# Side-chain changes in a minibinder against RNA 2',3'-cyclic phosphodiesterase

The target was an RNA 2',3'-cyclic phosphodiesterase from Chloroflexota.

Target sequence: MSETWRLFIAIELPEAILAQLTTVQERLKRQVPRGTVRWVRVAGIHLTLKFLGDVPLSQRDDIEHELAQAATGHTPFTLAARHLGCFPNPKRPRVVWVGVQGAVPALANLRDAVEEHIAPLGYPTEDRPFKPHLTLGRVQRDARRDEVARLGELIADTKLGELGRWDVSSVSLMRSELKPDGAVYSRLFSAPLDQ

Starting binder sequence: MRKRFDARSPEFDERLEKLLRALGVDEEAAREIAKGVRQAIIAFGEDPEDLIWSAEDILEYLVDEGAITEEQARRALQ

Modelled complex:
């Protein structure tokens, strides 16, 4: 049996944006009962473009090559982190996120290129809406219903303007490892955009 | 009708369509609603556990989205 890793393709965030997300996350933690939300480690916050799932290590070079090709012809573009939201809705949230604005069409074009280049390697394009977001935390499966409802109210009542802007200049191949205390992410390869 | 729905299961759309048609949703609408639910769950899921929803959770989501009424959801759970 060949060794496989869980891989995905993502935009990493600069430290300045991670610091702003930390501030928001700490604000929410002070108002949310312990055990309601499993908060994402700030260093692991990213913008996912495509999940690959279990990938044989023998395919890694081909994926890195196609990712570099997908990045060709795309120049850096500016995104903004803005608005606090949840999925599916404030009545019973499952995911807490910060929204992404700015050059969203450029981001969507890059995602489409990633899909086109990677799909022939055995990772078919998923029929999924492109809803870019920055996950701050996930509601625990055993969270109390009244606490989940209060979380939804808190999110809906929290007016969060623009936290910051950044230039996207690369797209990364990332590994996810599930550890006892949460997922750990590592960069395997980074493809620069043209410039 | 099974009590859990896995958004990566190849049977997800068919199972949810069947539930929706039993509630009176026409076939074309049921197909589009089921596809939309699957896509939304996948868009925000990261771990395999995120992709598995109970029938109750799906029905509550559908009520919130206006795809079915609260009475239809209540009936489906009985």
């Amino acid at each position: 049996m060949s060794e496989t890793w869980r891989l995905f393709i993502a935009i990493e965030l600069p430290e300045a944006i991670l610091a702003q997300l930390t501030t928001v996350q700490e604000r929410l933690k002070r108002q949310v009962p312990r055990g309601t939300v499993r908060w994402v480690r700030v260093a692991g916050i990213h913008l996912t473009l495509k999940f690959l799932g279990d990938v044989p290590l023998s395919q890694r070079d081909d994926i890195e090559h196609e990712l570099a090709q997908a990045a060709t012809g795309h120049t850096p573009f500016t995104l903004a982190a803005r608005h606090l939201g949840c999925f599916p809705n404030p009545k019973r949230p499952r995911v807490v996120w910060v929204g992404v604005q700015g050059a969203v069409p450029a981001l969507a074009n890059l995602r489409d290129a990633v899909e086109e280049h990677i799909a022939p390697l055995g990772y078919p394009t998923e029929d999924r809406p492109f809803k870019p977001h920055l996950t701050l935390g996930r509601v625990q499966r055993d969270a109390r219903r009244d606490e989940v409802a209060r979380l939804g109210e808190l999110i809906a009542d929290t007016k969060l303007g623009e936290l910051g802007r950044w230039d996207v200049s690369s797209v990364s191949l990332m590994r996810s490892e599930l550890k006892p205390d949460g997922a750990v992410y590592s960069r395997l390869f980074s493809a620069p955009l043209d410039q | 009708m099974r009590k859990r729905f896995d958004a990566r299961s190849p049977e997800f759309d068919e199972r949810l369509e069947k539930l929706l048609r039993a509630l009176g949703v026409d076939e074309e609408a049921a197909r589009e609603i089921a596809k939309g639910v699957r896509q939304a769950i996948i868009a925000f899921g990261e771990d395999p556990e995120d992709l598995i929803w109970s029938a109750e959770d799906i029905l509550e989501y559908l009520v919130d989205e206006g795809a079915i009424t609260e009475e239809q959801a209540r009936r489906a759970l009985q």

All structures and outcomes below were predicted by computation, and none was tested experimentally.

## Step 1: p.Ala43Asp

The predicted effect of p.Ala43Asp was unfavorable for binding. Ala43, in the binder's second helix, only grazed target Arg128, Pro129 and His133. With aspartate, the binder could not be placed confidently, perhaps because the site had little room for a larger, charged group. The starting design remained the parent sequence, on which the next change was made.

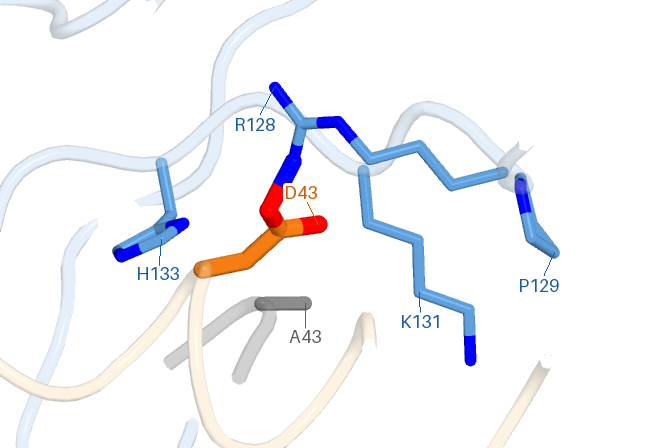
Close-up of p.Ala43Asp, with the old side chain in gray, the new one in orange, and target Arg128, Pro129, Lys131 and His133 in blue. In every panel, a dashed line is a polar contact in that particular model; the discussion ignores those that don't recur across predictions.

## Step 2: p.Ala43Lys

Our calculations indicated that p.Ala43Lys disfavored complex formation with the target. Alanine's light contacts again gave way to an uncertain binding mode, and the change was dropped. Since both charges fared worse, size or the cost of burying a charge was a likelier cause than its sign.

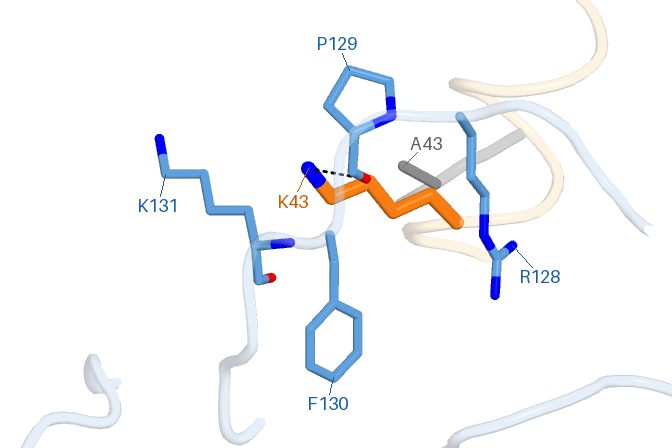
Close-up of p.Ala43Lys with target Arg128, Pro129, Phe130 and Lys131.

## Step 3: p.Arg8Ala

In the model, p.Arg8Ala left the binder holding the target about as tightly. The loop residue Arg8 had no persistent target contact, while alanine brushed target Arg6 and Gly53 in a shifted pose. Binder Ile42 gained packing against target Phe51, and binder Glu46 gained contacts with target His46 and Thr48. Meanwhile, binder Gln39 lost its packing against target Asp127 and Pro129, as did binder Ala40 against target Phe87. These gains and losses may have cancelled, and Arg8 stayed.

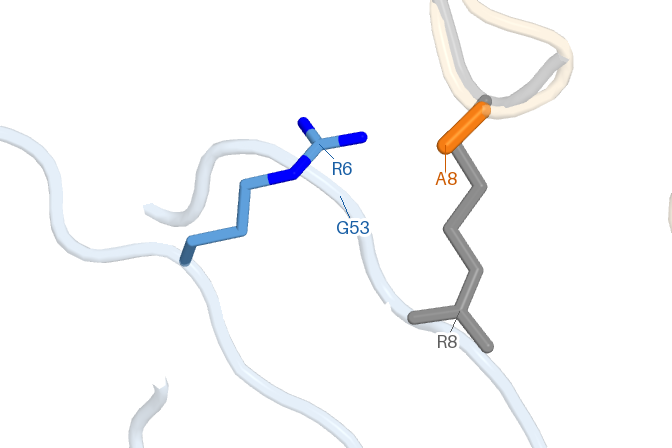
Close-up of p.Arg8Ala with target Arg6 and Gly53, the old binder overlaid on the new pose.

## Step 4: p.Trp53Gln

The prediction marked p.Trp53Gln as affinity-reducing. Trp53, in the binder's second strand, lay against target Phe87, Pro88 and Arg94, whereas the glutamine variant had no reliable placement. A small polar amide presumably could not replace a broad aromatic face over two rings and an arginine side chain. Tryptophan was retained.

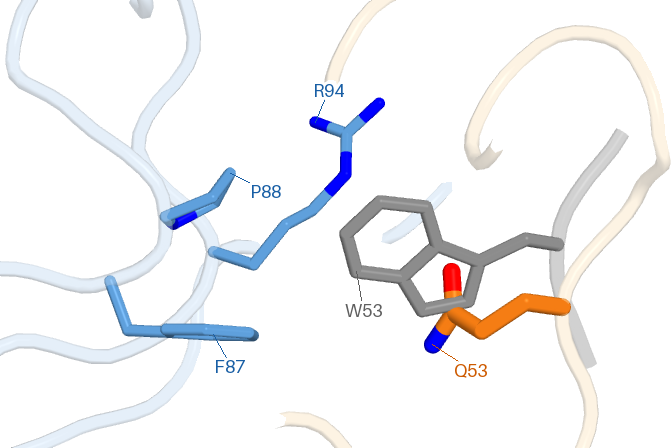
Close-up of p.Trp53Gln with target Phe87, Pro88 and Arg94.

## Step 5: p.Asp50Tyr

With p.Asp50Tyr, the binder was expected to bind about as strongly as before. This loop position exchanged a salt bridge with target Arg138 for packing against the same residue, and binder Asp64 stopped packing against target Asn89. Arginine can partner either a carboxylate or an aromatic ring, which may explain the even trade. The change was not kept.

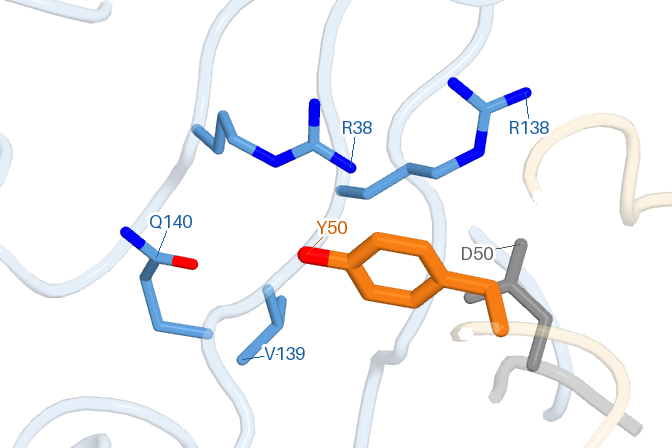
Close-up of p.Asp50Tyr with target Arg38, Arg138, Val139 and Gln140.

## Step 6: p.Gly36Ser

The computed effect of p.Gly36Ser was roughly neutral for binding. Neither residue at this second-helix position made lasting contact with the target, so the added hydroxyl apparently had nothing to contribute there. The parent sequence stood.

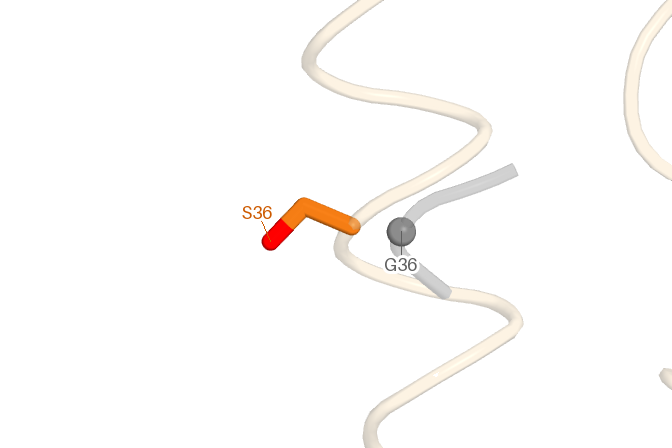
Close-up of p.Gly36Ser, with no target residue near enough to be drawn.

## Step 7: p.Ile42Arg

Our calculations indicated that p.Ile42Arg favored complex formation. Ile42, in the second helix, had rested against target Arg128. Arginine formed a salt bridge with target Glu126 and a hydrogen bond from its own backbone to Arg128, although binder Asp64 lost its packing against target Asn89. The gain plausibly came from a long, positive side chain reaching an acid that isoleucine could not pair with. Arg42 entered the parent sequence.

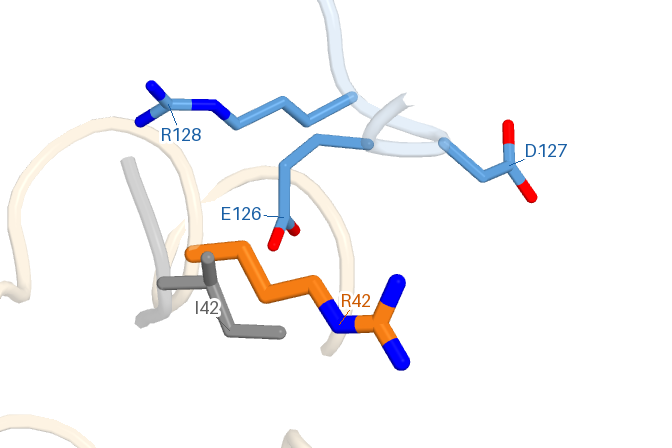
Close-up of p.Ile42Arg with target Glu126, Asp127 and Arg128.

## Step 8: p.Trp53Phe

As modelled, p.Trp53Phe left the binder holding the target less tightly. Phenylalanine preserved the packing against target Phe87 and Arg94 but lost that against Pro88. Aromatic character alone thus seemed insufficient, with the larger indole needed to span the patch. Trp53 stayed.

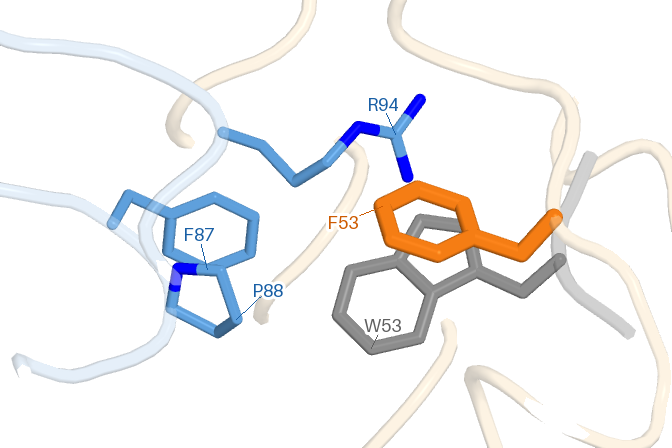
Close-up of p.Trp53Phe with target Phe87, Pro88 and Arg94.

## Step 9: p.Arg38Glu

The prediction classed p.Arg38Glu as roughly affinity-neutral. The binder's Arg38, in the second helix, had formed a salt bridge with target Asp127 and a hydrogen bond to its backbone. Glutamate kept neither. The contacts did not explain why this cost so little, though ion pairs that compete with water often contribute modestly. The change was not adopted.

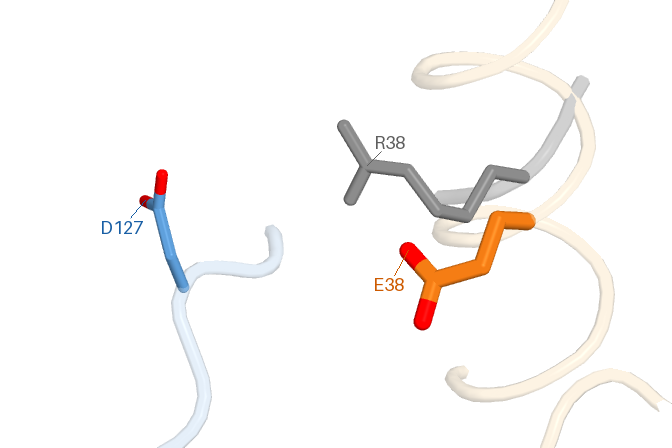
Close-up of p.Arg38Glu with target Asp127.

## Step 10: p.Arg8Leu

With p.Arg8Leu, the binder was expected to bind less strongly. Arg8 lightly touched target Phe51 in this parent sequence, while leucine found no stable partner and the pose moved. Binder Phe44 traded target Trp97 for Pro88, and binder Asp47 gained a hydrogen bond to target Tyr185. Binder Gln39 and Ala40 lost packing against target Pro129 and Phe87, respectively. Because alanine had been tolerated earlier, this rearrangement was a likelier cause than the loss of arginine itself. Leucine was discarded.

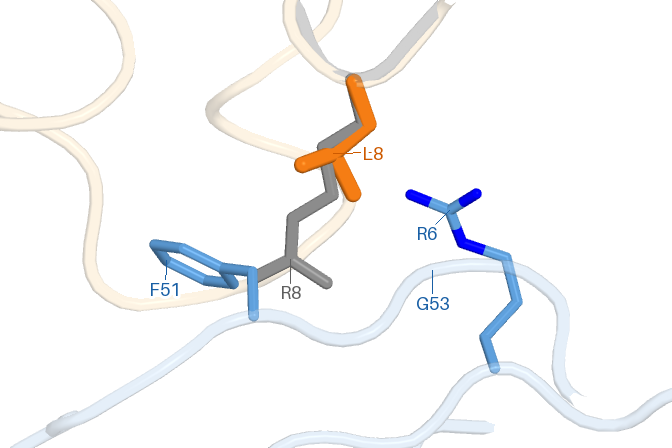
Close-up of p.Arg8Leu with target Arg6, Phe51 and Gly53, the old binder overlaid on the new pose.

## Step 11: p.Ala40Tyr

The predicted effect of p.Ala40Tyr was strongly unfavorable for binding. Ala40, in the second helix, sat against target Phe87, and no dependable complex emerged with tyrosine. Where a methyl group already reached the target, a phenol ring probably crowded the surfaces apart. Alanine was retained.

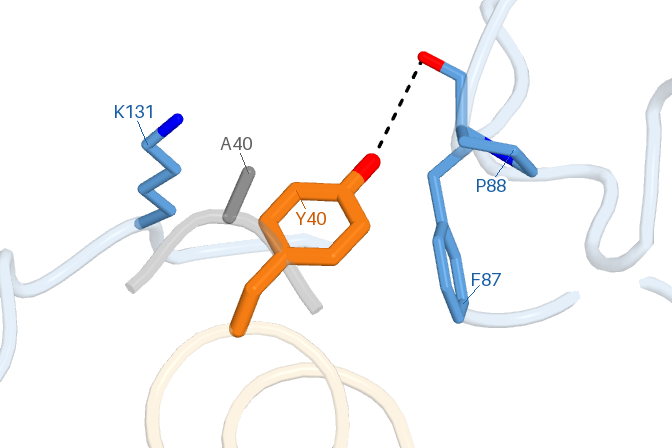
Close-up of p.Ala40Tyr with target Phe87, Pro88 and Lys131.

## Step 12: p.Phe44Asp

Our calculations indicated that p.Phe44Asp greatly disfavored complex formation. Phe44, one helical turn beyond Ala40, nestled among target Phe87, Trp97, Lys131 and His133. The aspartate variant could not be positioned with confidence and was dropped. It likely both emptied a largely aromatic pocket and put a charge where water could poorly stabilize it.

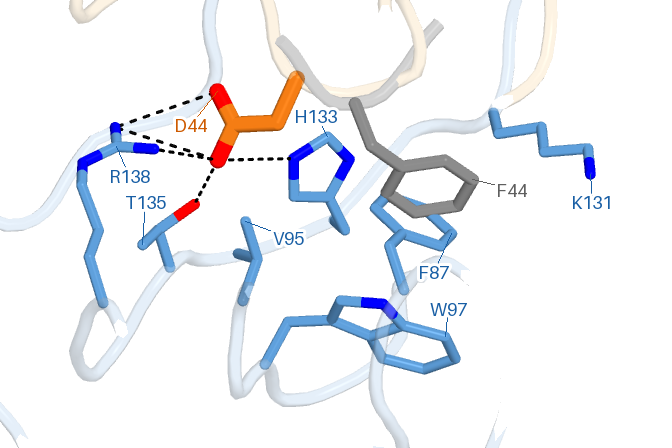
Close-up of p.Phe44Asp with target Phe87, Val95, Trp97, Lys131, His133, Thr135 and Arg138.

## Step 13: p.Asp47Glu

In the model, p.Asp47Glu left the binder holding the target more tightly. The loop residue Asp47 already formed a salt bridge with target Arg6. Glutamate kept it, packed against target Arg138 and hydrogen-bonded to target Ser176 and Tyr185. One extra methylene apparently brought the same charge within reach of more partners. Glu47 joined Arg42 in the parent sequence.

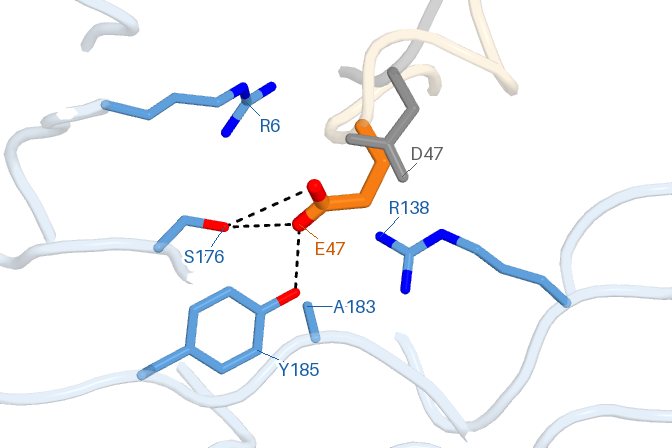
Close-up of p.Asp47Glu with target Arg6, Arg138, Ser176, Ala183 and Tyr185.

## Step 14: p.Glu46Asp

The prediction marked p.Glu46Asp as essentially affinity-neutral. Glu46, in the same loop, had packed against target Phe51, hydrogen-bonded to Thr135 and formed a salt bridge with Arg138. The shorter aspartate instead hydrogen-bonded to target Thr48. The contacts alone did not explain the even result, and Glu46 stayed.

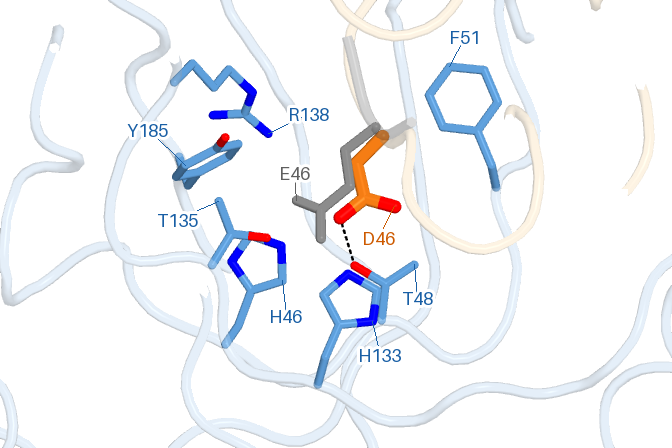
Close-up of p.Glu46Asp with target His46, Thr48, Phe51, His133, Thr135, Arg138 and Tyr185.

## Step 15: p.Ile52Val

With p.Ile52Val, the binder was expected to bind about as strongly. This second-strand position kept its backbone hydrogen bond to target Arg141 and added one to target Arg94. Both used the binder's main chain, which may be why trimming the side chain mattered little. The parent sequence was unchanged.

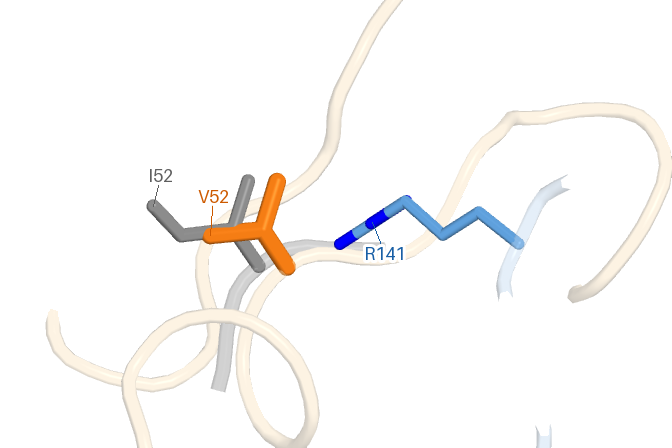
Close-up of p.Ile52Val with target Arg141.

## Step 16: p.Glu56Arg

The computed effect of p.Glu56Arg was favorable for binding. Glu56, in the third helix, had paired with target Arg145 in the starting design, but it had no persistent target contact in this parent sequence, and neither did its replacement. Elsewhere, binder Glu46 exchanged packing against target Phe51 for a hydrogen bond to Thr48, and the backbone of binder Glu49 gained one to target Arg94. No direct contact explained the benefit, which may have been indirect. Arg56 was carried forward.

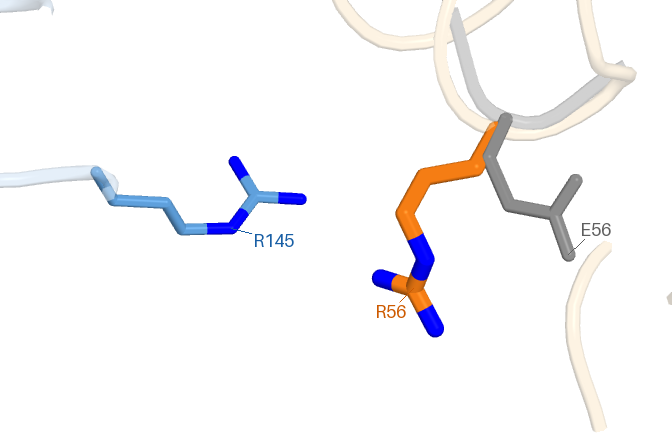
Close-up of p.Glu56Arg with target Arg145.

## Step 17: p.Ile52Arg

Our calculations indicated that p.Ile52Arg was about neutral toward complex formation. Both side chains only skimmed target Arg94. Together with the valine result, this suggested that side-chain identity mattered little here. Isoleucine remained.

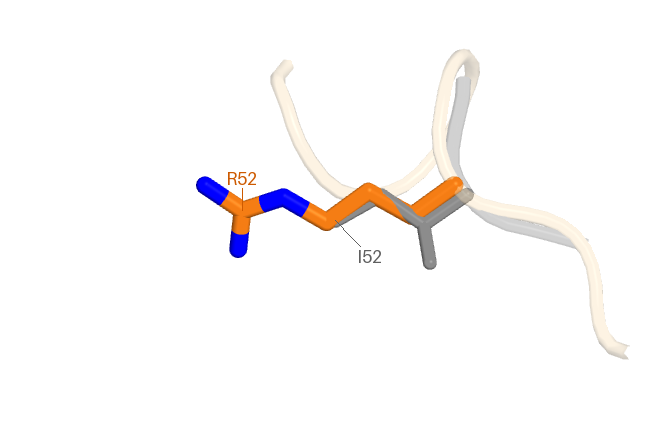
Close-up of p.Ile52Arg, with no target residue near enough to be drawn.

## Step 18: p.Trp53Phe

Repeated on the updated parent sequence, p.Trp53Phe was predicted to leave the binder holding the target less tightly. Phenylalanine packed only against target Arg94, losing both Phe87 and Pro88. Binder Ile52 gained a backbone hydrogen bond to target Arg94, while binder Glu49 lost packing against target Arg138. The intervening changes had apparently not removed the need for the larger ring, and tryptophan was kept.

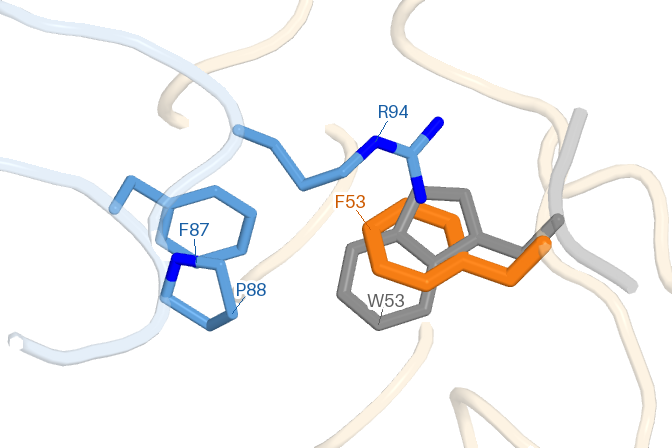
Close-up of p.Trp53Phe with target Phe87, Pro88 and Arg94.

## The final design and what the target favored

The best design carried p.Ile42Arg/p.Asp47Glu/p.Glu56Arg. It was predicted to be a far better binder than the starting design, with a confidently modelled interface.

Final binder sequence: MRKRFDARSPEFDERLEKLLRALGVDEEAAREIAKGVRQAIRAFGEEPEDLIWSARDILEYLVDEGAITEEQARRALQ

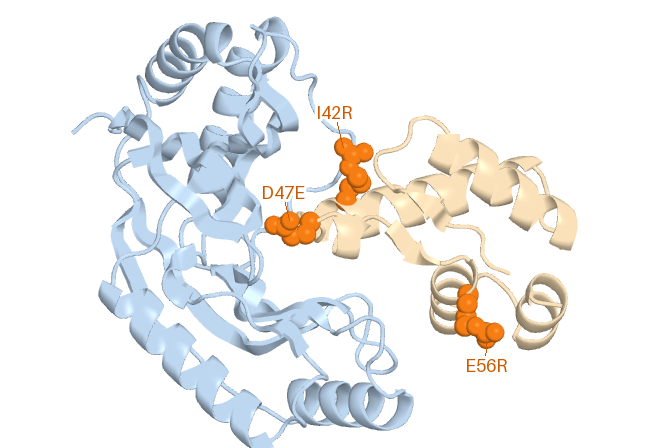
The whole final complex, with the target in pale blue, the binder in pale orange and the side chains that differ from the start as orange spheres.

The predictions favored an aromatic core around target Phe87: binder Phe44 in the pocket that included target Trp97 and His133, and binder Trp53 extending across target Pro88 and Arg94. Beside these anchors, alanine was preferred at binder positions 40 and 43 over the larger residues tried.

Around that core, they favored long charged side chains with complementary partners: binder Arg42 for target Glu126, and binder Glu47 for target Arg6 and Tyr185. Arginine was also favored at binder position 56, without a direct partner. Binder Asp57, Glu60 and Asp64 paired with target arginines but were never varied, while positions 36, 38, 46, 50 and 52 tolerated the changes tried.

The predictions argued against shrinking binder Trp53, replacing Phe44 with an acid, adding bulk at position 40, placing either charge at position 43, or putting leucine at position 8.